Target, RNA 2'-phosphotransferase from the Rhizobium/Agrobacterium group: MNEDRATIISKTLSRVLRHNPGANGGVVIDPQGFTDLATFVPHLNTLRPFTEAPVSLEEIEEVVDGDFKKRFQIAGGRIRAYSGHSFSVEIGGVAFHPAGPLYFGTTERSREVLEHGLTVSKKLKVRLSHSFQEARSVALARPGDQPLIIEVDAERLADDGASFELLPNGEIVTDPIGPKYLTEARKHDAFHLPRP

Starting design, an 86-residue minibinder: MRKIKLIVRLPKEYRDWTAFEASMAVFDKFDLDEDDDIDSKVSNIKKHVFKDYVEVEIEFDIEFLDDYELLVKLLKKKGLKIKISF

The predicted pose of the binder on its target:
Amino acid sequence: MNEDRATIISKTLSRVLRHNPGANGGVVIDPQGFTDLATFVPHLNTLRPFTEAPVSLEEIEEVVDGDFKKRFQIAGGRIRAYSGHSFSVEIGGVAFHPAGPLYFGTTERSREVLEHGLTVSKKLKVRLSHSFQEARSVALARPGDQPLIIEVDAERLADDGASFELLPNGEIVTDPIGPKYLTEARKHDAFHLPRP
Amino acid sequence: MRKIKLIVRLPKEYRDWTAFEASMAVFDKFDLDEDDDIDSKVSNIKKHVFKDYVEVEIEFDIEFLDDYELLVKLLKKKGLKIKISF
């Protein structure tokens, strides 16, 4: 499949699975974010641009399998997006109790989180990284800004009653985090950033 | 929580498009399709049909200041009209 076709499919998957739920001519999405591929593929083919160039299940599977960002899951004849929904979903994962710190990658412009916490809207979860380097990679994906890596005292947070889940795509999710659990992670090579 | 509302007028032939399809056309027309970063921040999509045009409203809920500043900068660079609220 050519790269332009794959991009069109990927963008459409993201937008339908995140923003086009059932009652307004969209797809039926269950509380965990899944929809049935047998009804989903025909639905996509009612949408522009696929009315002129229908998408196949094989093309969708190729896009999902090749997605470096691991944005989608196909399981048991169903598909979902892992994040970005404009409605509430419970993606679900394997619950665990962190035994050490976790990390959040952001930029210096968001330094206020150290004072106010990592707050999220009712539809979002806080997404955390396993390591300083993983969080730094997330932060560096943001154009033009100096990275800020935040260390989360995740063991203490979990001891205080917070739930942590590991999603099937490897992301760690939790609820909003108050500022008392957050510190700037400078003990790693934060000052050795690649030059532009 | 920071909210951005993007309002775009489209030609009247979009009146038969769903709000979702019209929003895809907005993203394509203004080249807003970096990966899924901007799309992942969409919180609401509405379409209003008028006699000679269609208005598409796309609302974004932005948790973090860096994401907010990037989105505002991008939309303003594209010449788009936005409304901001908390």

The site included a basic target helix bearing K11, R15 and R18, the neighbouring loop residues H19, N20, L47 and R48, and a hydrophobic patch of F104, V113 and L118, with R109 and R142 further along the interface. All structures were computed, and every verdict on binding is a prediction from those models, not a measurement. Each variant was built on the template, the best design so far.

## Variant 1: E21L+E69S

E21L+E69S was classified as strongly affinity-reducing in the prediction. Binder E21 and E69 had formed salt bridges with target R48 and R109, respectively. Neither replacement carried a charge, and the variant could not be placed reliably. The mutations' separate effects were unresolved.

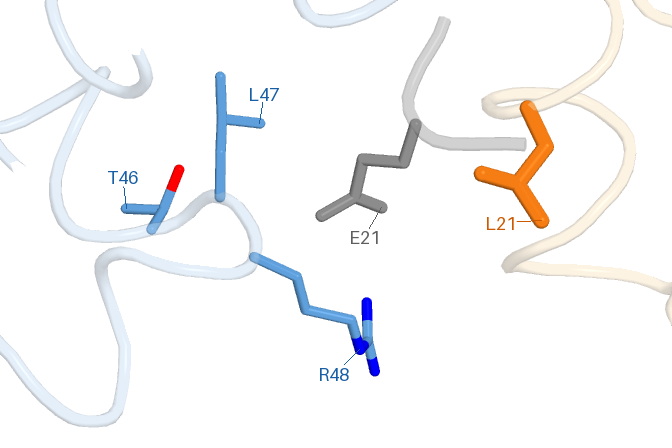
E21L, overlaid on the earlier pose near target T46, L47 and R48, with the old side chain gray, the new one orange and target residues blue. These views use one predicted model apiece and draw its polar contacts as dashes; a bond that most other predictions lack is treated as absent in the text.

## Variant 2: D61S

D61S seemed to hurt predicted binding. Binder D61, on a strand, had only grazed target K123, and the variant's pose was uncertain. So marginal a contact did not explain the loss.

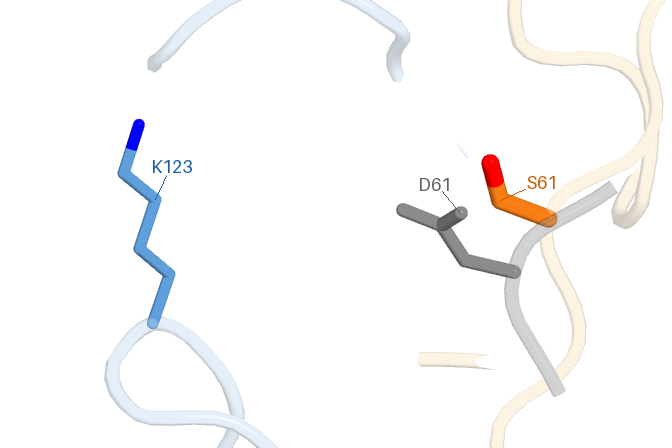
D61S beside target K123.

## Variant 3: E21W

With E21W, the modelled complex appeared far less stable than the template's. Binder E21, in the first helix, had rested against target L47 while pairing with R48. Tryptophan added bulk and removed the charge, either of which may explain why no dependable pose emerged.

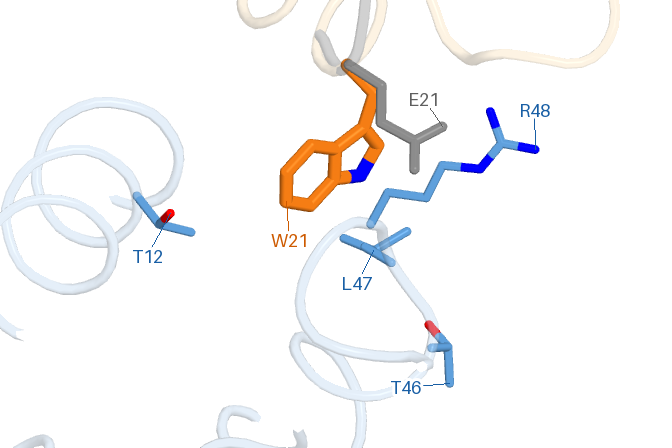
E21W among target T12, T46, L47 and R48.

## Variant 4: S23E

S23E weakened predicted binding. Binder S23, also in the first helix, had hydrogen-bonded to target R15. An acid might seem a natural partner for arginine, but the pose became uncertain, perhaps because glutamate was too long.

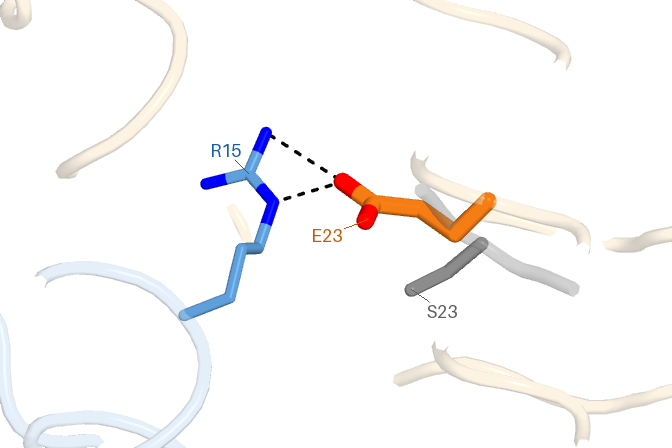
S23E next to target R15.

## Variant 5: D35N

D35N led to a predicted loss of affinity. Binder D35 lay in a loop with no persistent target contact, and the variant had no reliable placement. The contacts left this unexplained, although less negative charge could matter near a basic surface.

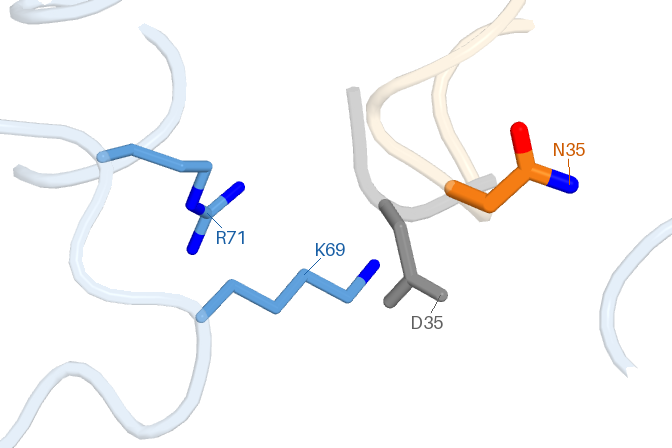
D35N with target K69 and R71.

## Variant 6: D36E+N44S

D36E+N44S was classed as affinity-neutral in the model. The longer acid at binder position 36 traded target R18 for salt bridges with K69 and R71, while position 44 still only brushed target S86. Binder D28 and D33 gained contacts with the basic helix, but E63 lost target S121. These changes may have cancelled, and the template stayed.

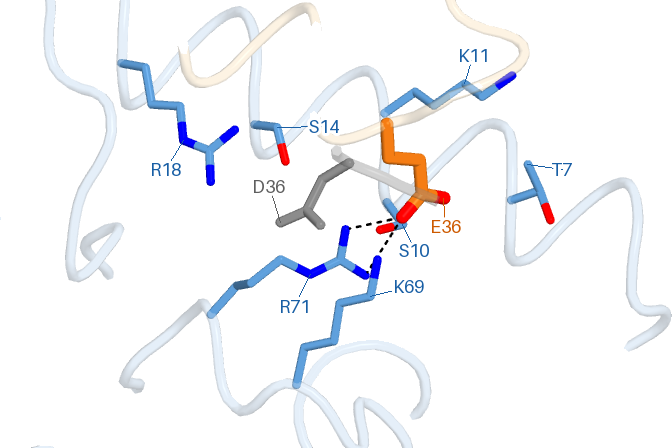
D36E with target residues including R18, K69 and R71.

## Variant 7: F27Q

F27Q appeared to harm computed binding. The ring of binder F27 had lain against target R15, and with glutamine the pose was doubtful. Arginine's flat guanidinium and aliphatic stem both pack well on aromatic rings, a surface glutamine probably could not replace.

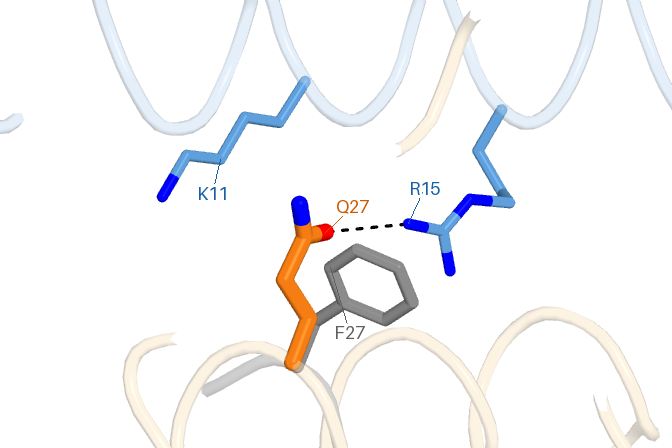
F27Q near target K11 and R15.

## Variant 8: D66G+L70G

Carrying D66G+L70G, the complex was predicted to be more stable, and this became the template. In the third helix, binder D66 had hydrogen-bonded to target T106, T107 and S110 and paired with R142. Glycine kept only the backbone bond to S110. Position 70 went from packing against target P143 to skimming it, and binder K41 came near the like-charged target R142.

These contacts did not explain the gain. Relief of crowding, or of the cost of burying an acid, was possible, but neither mutation could be credited alone.

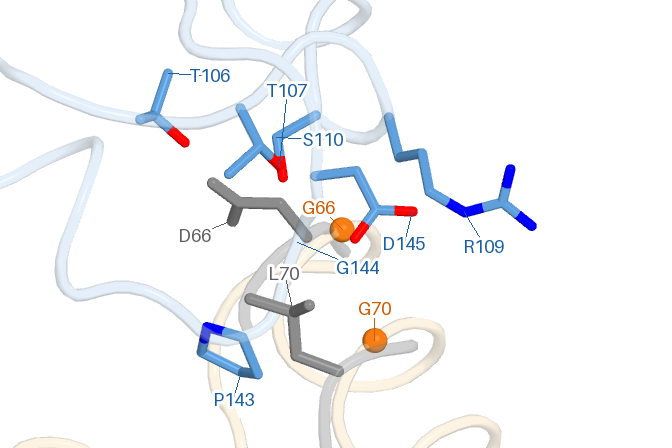
D66G+L70G facing target T106, T107, S110 and P143.

## Variant 9: D67E

D67E reduced predicted binding. Binder D67 had both packed against target R142 and formed a salt bridge with it. Glutamate kept the bridge but lost the packing, and binder M24 lost contact with target R15. Charge alone was apparently insufficient.

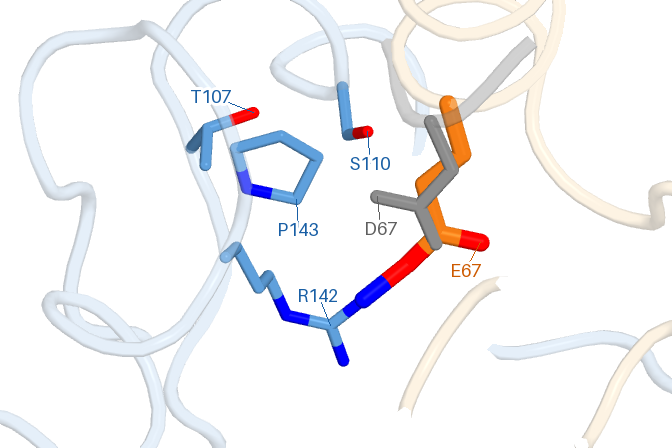
D67E with target T107, S110, R142 and P143.

## Variant 10: S23L+L71F

S23L+L71F gave a large loss of predicted affinity. Leucine could not reproduce the hydrogen bond from binder S23 to target R15, and no trustworthy pose was found. Binder L71 had no regular target contact, but its replacement may also have contributed.

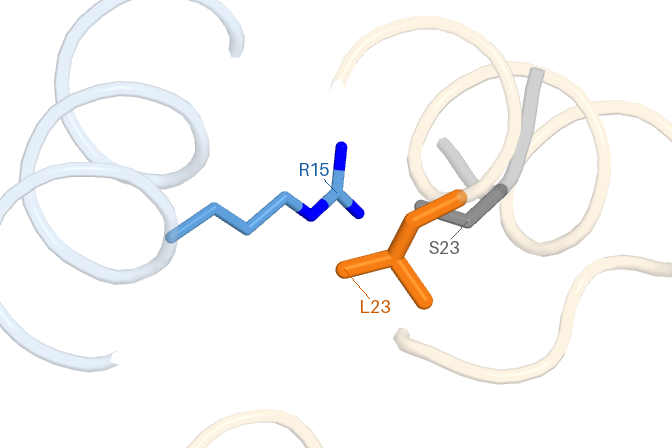
S23L beside target R15.

## Variant 11: V42I

V42I was classified as strongly affinity-enhancing in the model and was carried forward. Binder V42, in a loop, had packed against target H19; isoleucine reached R15 as well. Binder F27 regained its packing on target R15, and binder K41 no longer sat close to target R142. The extra carbon probably filled space while preserving valine's branched shape.

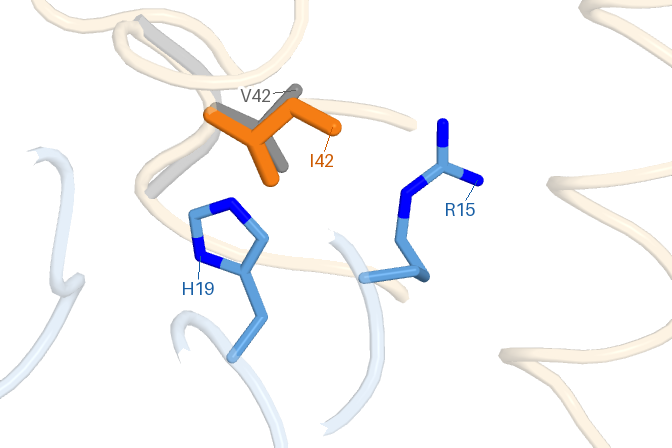
V42I against target R15 and H19.

## Variant 12: D61E+E63K

D61E+E63K seemed to hurt modelled binding. Binder position 61 made no lasting contact with either acid. Lysine at 63 still packed on target V120 but lost glutamate's hydrogen bond to that residue's backbone, and a new backbone bond from binder I42 to target H19 did not compensate. The charge reversal was a plausible cause, though untested alone.

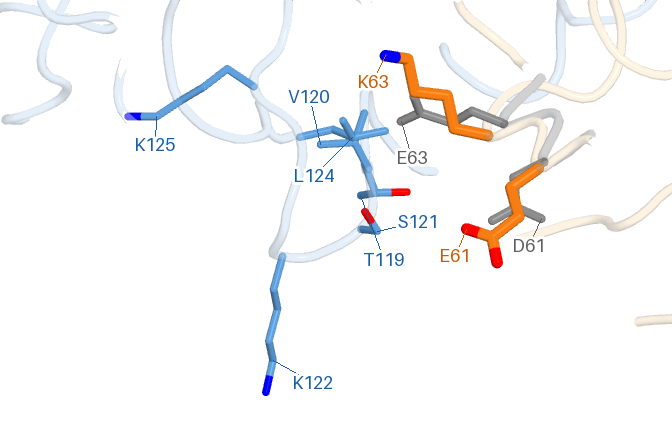
D61E+E63K along target T119, V120, S121 and K122.

## Variant 13: E69Q

With E69Q, the modelled complex appeared about as stable as the template's, and the mutation was not kept. Binder E69 by now only brushed target R109, as did glutamine, so its charge probably contributed little. Binder K41 again approached target R142.

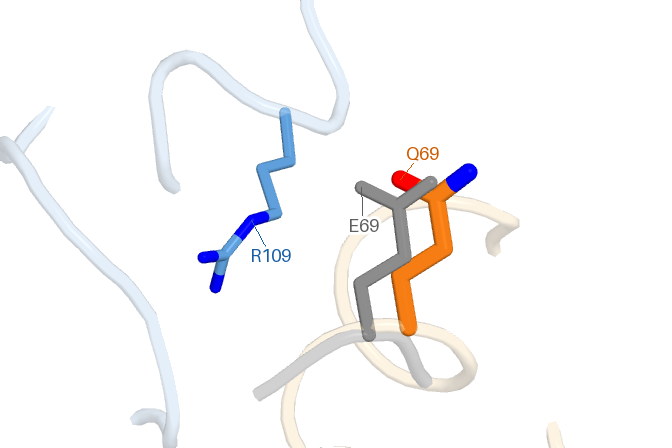
E69Q near target R109.

## Variant 14: E21D

E21D greatly weakened predicted binding. Binder E21 had packed against target L47 and R48, forming a salt bridge with R48 and a hydrogen bond to its backbone. Aspartate, one carbon shorter, retained only the packing on R48. Together with the leucine and tryptophan variants, this suggested a need for both charge and reach.

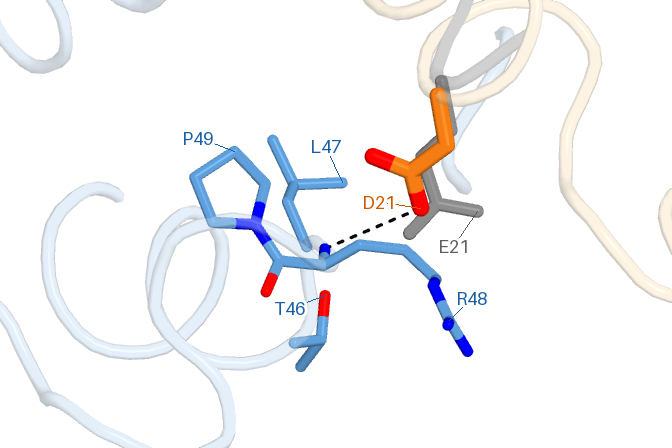
D21 replacing E21 (E21D) beside target T46, L47, R48 and P49.

## Variant 15: F20I

F20I brought a predicted affinity gain and entered the template. Binder F20 had packed against target R15, H19 and N20. Isoleucine gave up H19, while binder S23 gained a backbone hydrogen bond to target R15. The smaller side chain may have let the first helix settle more snugly.

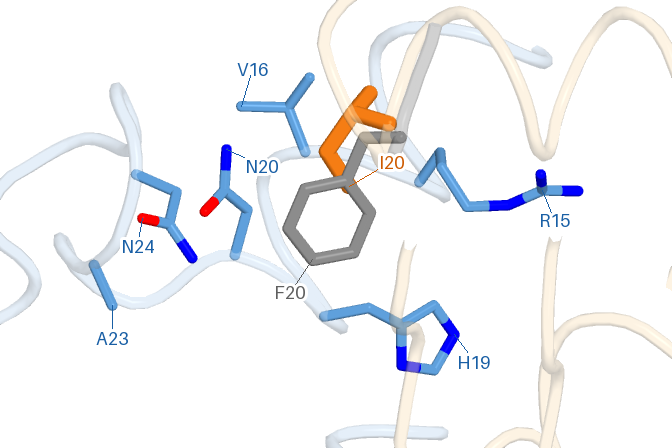
F20I among target R15, V16, H19 and N20.

## Variant 16: S23F

S23F was classed as strongly affinity-reducing by prediction. Binder S23 had bonded to target R15 through side chain and backbone, whereas phenylalanine held no stable contact. Binder I20, M24 and D39 also lost contacts, with target N20, K11 and H19 respectively. Every replacement tried here was larger than serine, suggesting a tight space suited to a small hydroxyl.

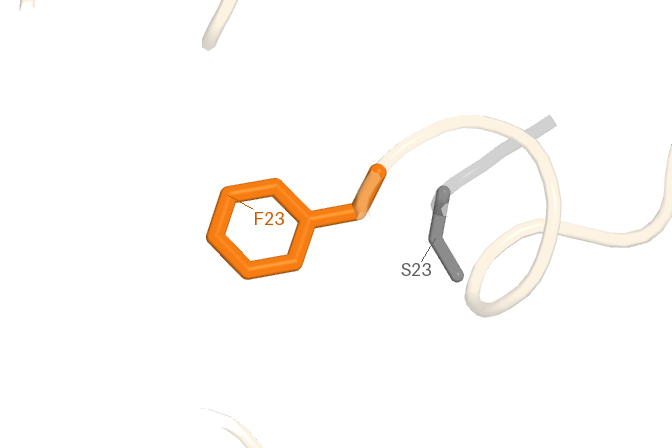
S23F, with the old binder overlaid on the new pose and no target residue close enough to draw.

## Variant 17: I45V+D67T

I45V+D67T looked harmful to computed binding. Valine at binder position 45 lost a faint contact with target R15 and H19. Threonine at 67 replaced the salt bridge and packing on target R142 with a hydrogen bond, and binder S23 lost its backbone bond to target R15. This fitted a preference for aspartate at 67, although I45V could have contributed.

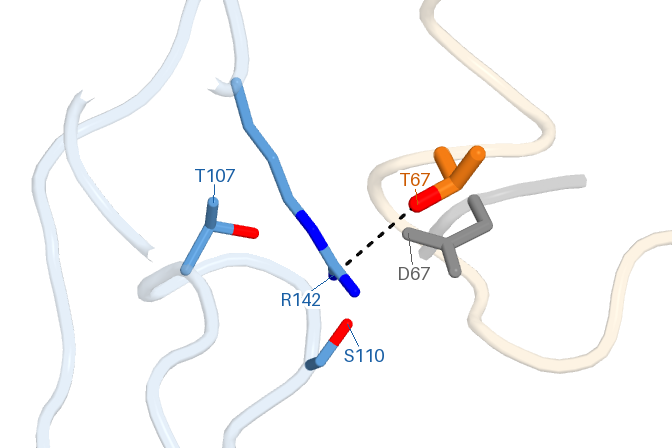
D67T with target T107, S110 and R142.

## Variant 18: D39H

Carrying D39H, the complex was predicted to be much less stable. Binder D39, in the second helix, had formed salt bridges with target R15 and R18 and hydrogen-bonded to H19. Histidine managed a hydrogen bond to R15 and kept the backbone bond to H19, but the salt bridges vanished, as did binder I42's packing on target R15. A compact acid apparently suited this basic cluster better.

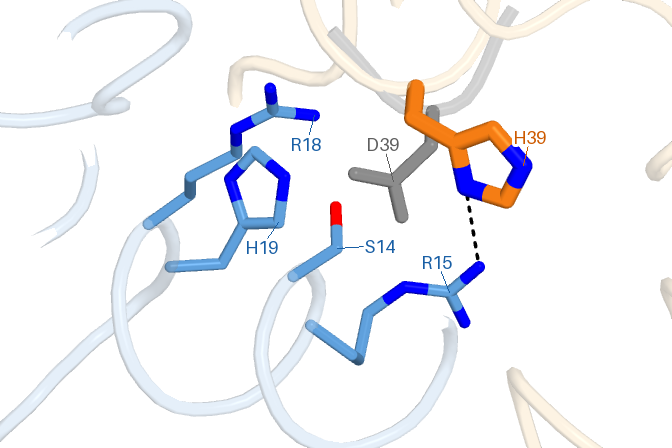
D39H among target S14, R15, R18 and H19.

## The final design

The best design was variant 15, carrying F20I+V42I+D66G+L70G. Its interface was modelled with confidence, and its predicted binding was far better than the starting design's.

Final sequence: MRKIKLIVRLPKEYRDWTAIEASMAVFDKFDLDEDDDIDSKISNIKKHVFKDYVEVEIEFDIEFLGDYEGLVKLLKKKGLKIKISF

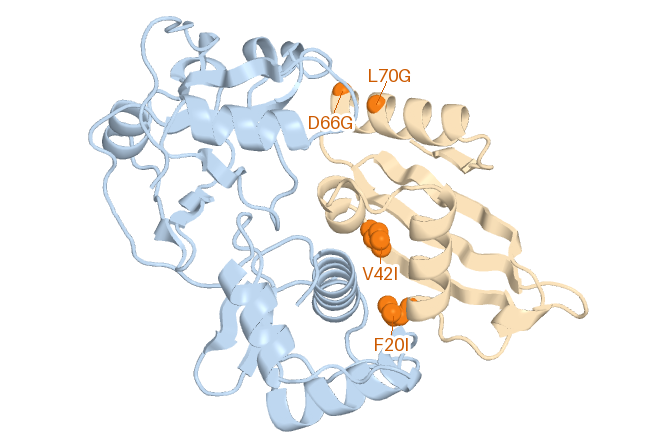
The final complex, target pale blue and binder pale orange, with side chains that differ from the start as orange spheres.

The predictions favored surrounding target R15 with nonpolar side chains: isoleucine at binder positions 20 and 42, and phenylalanine at 27. They also favored a small hydrogen-bonding serine at 23 and acids of matched length, with binder E21 reaching target R48, D39 meeting R15 and R18, and D67 meeting R142. Glycines at binder positions 66 and 70 were favored as a pair. Binder W17, M24, D33 and F64 also held contacts, the last on the target's hydrophobic patch, but were never varied.

The changes to avoid, by these predictions, were enlarging binder position 23, making 27 polar, and removing or resizing the key acids. Even the peripheral binder acids D35 and D61 were better left unchanged.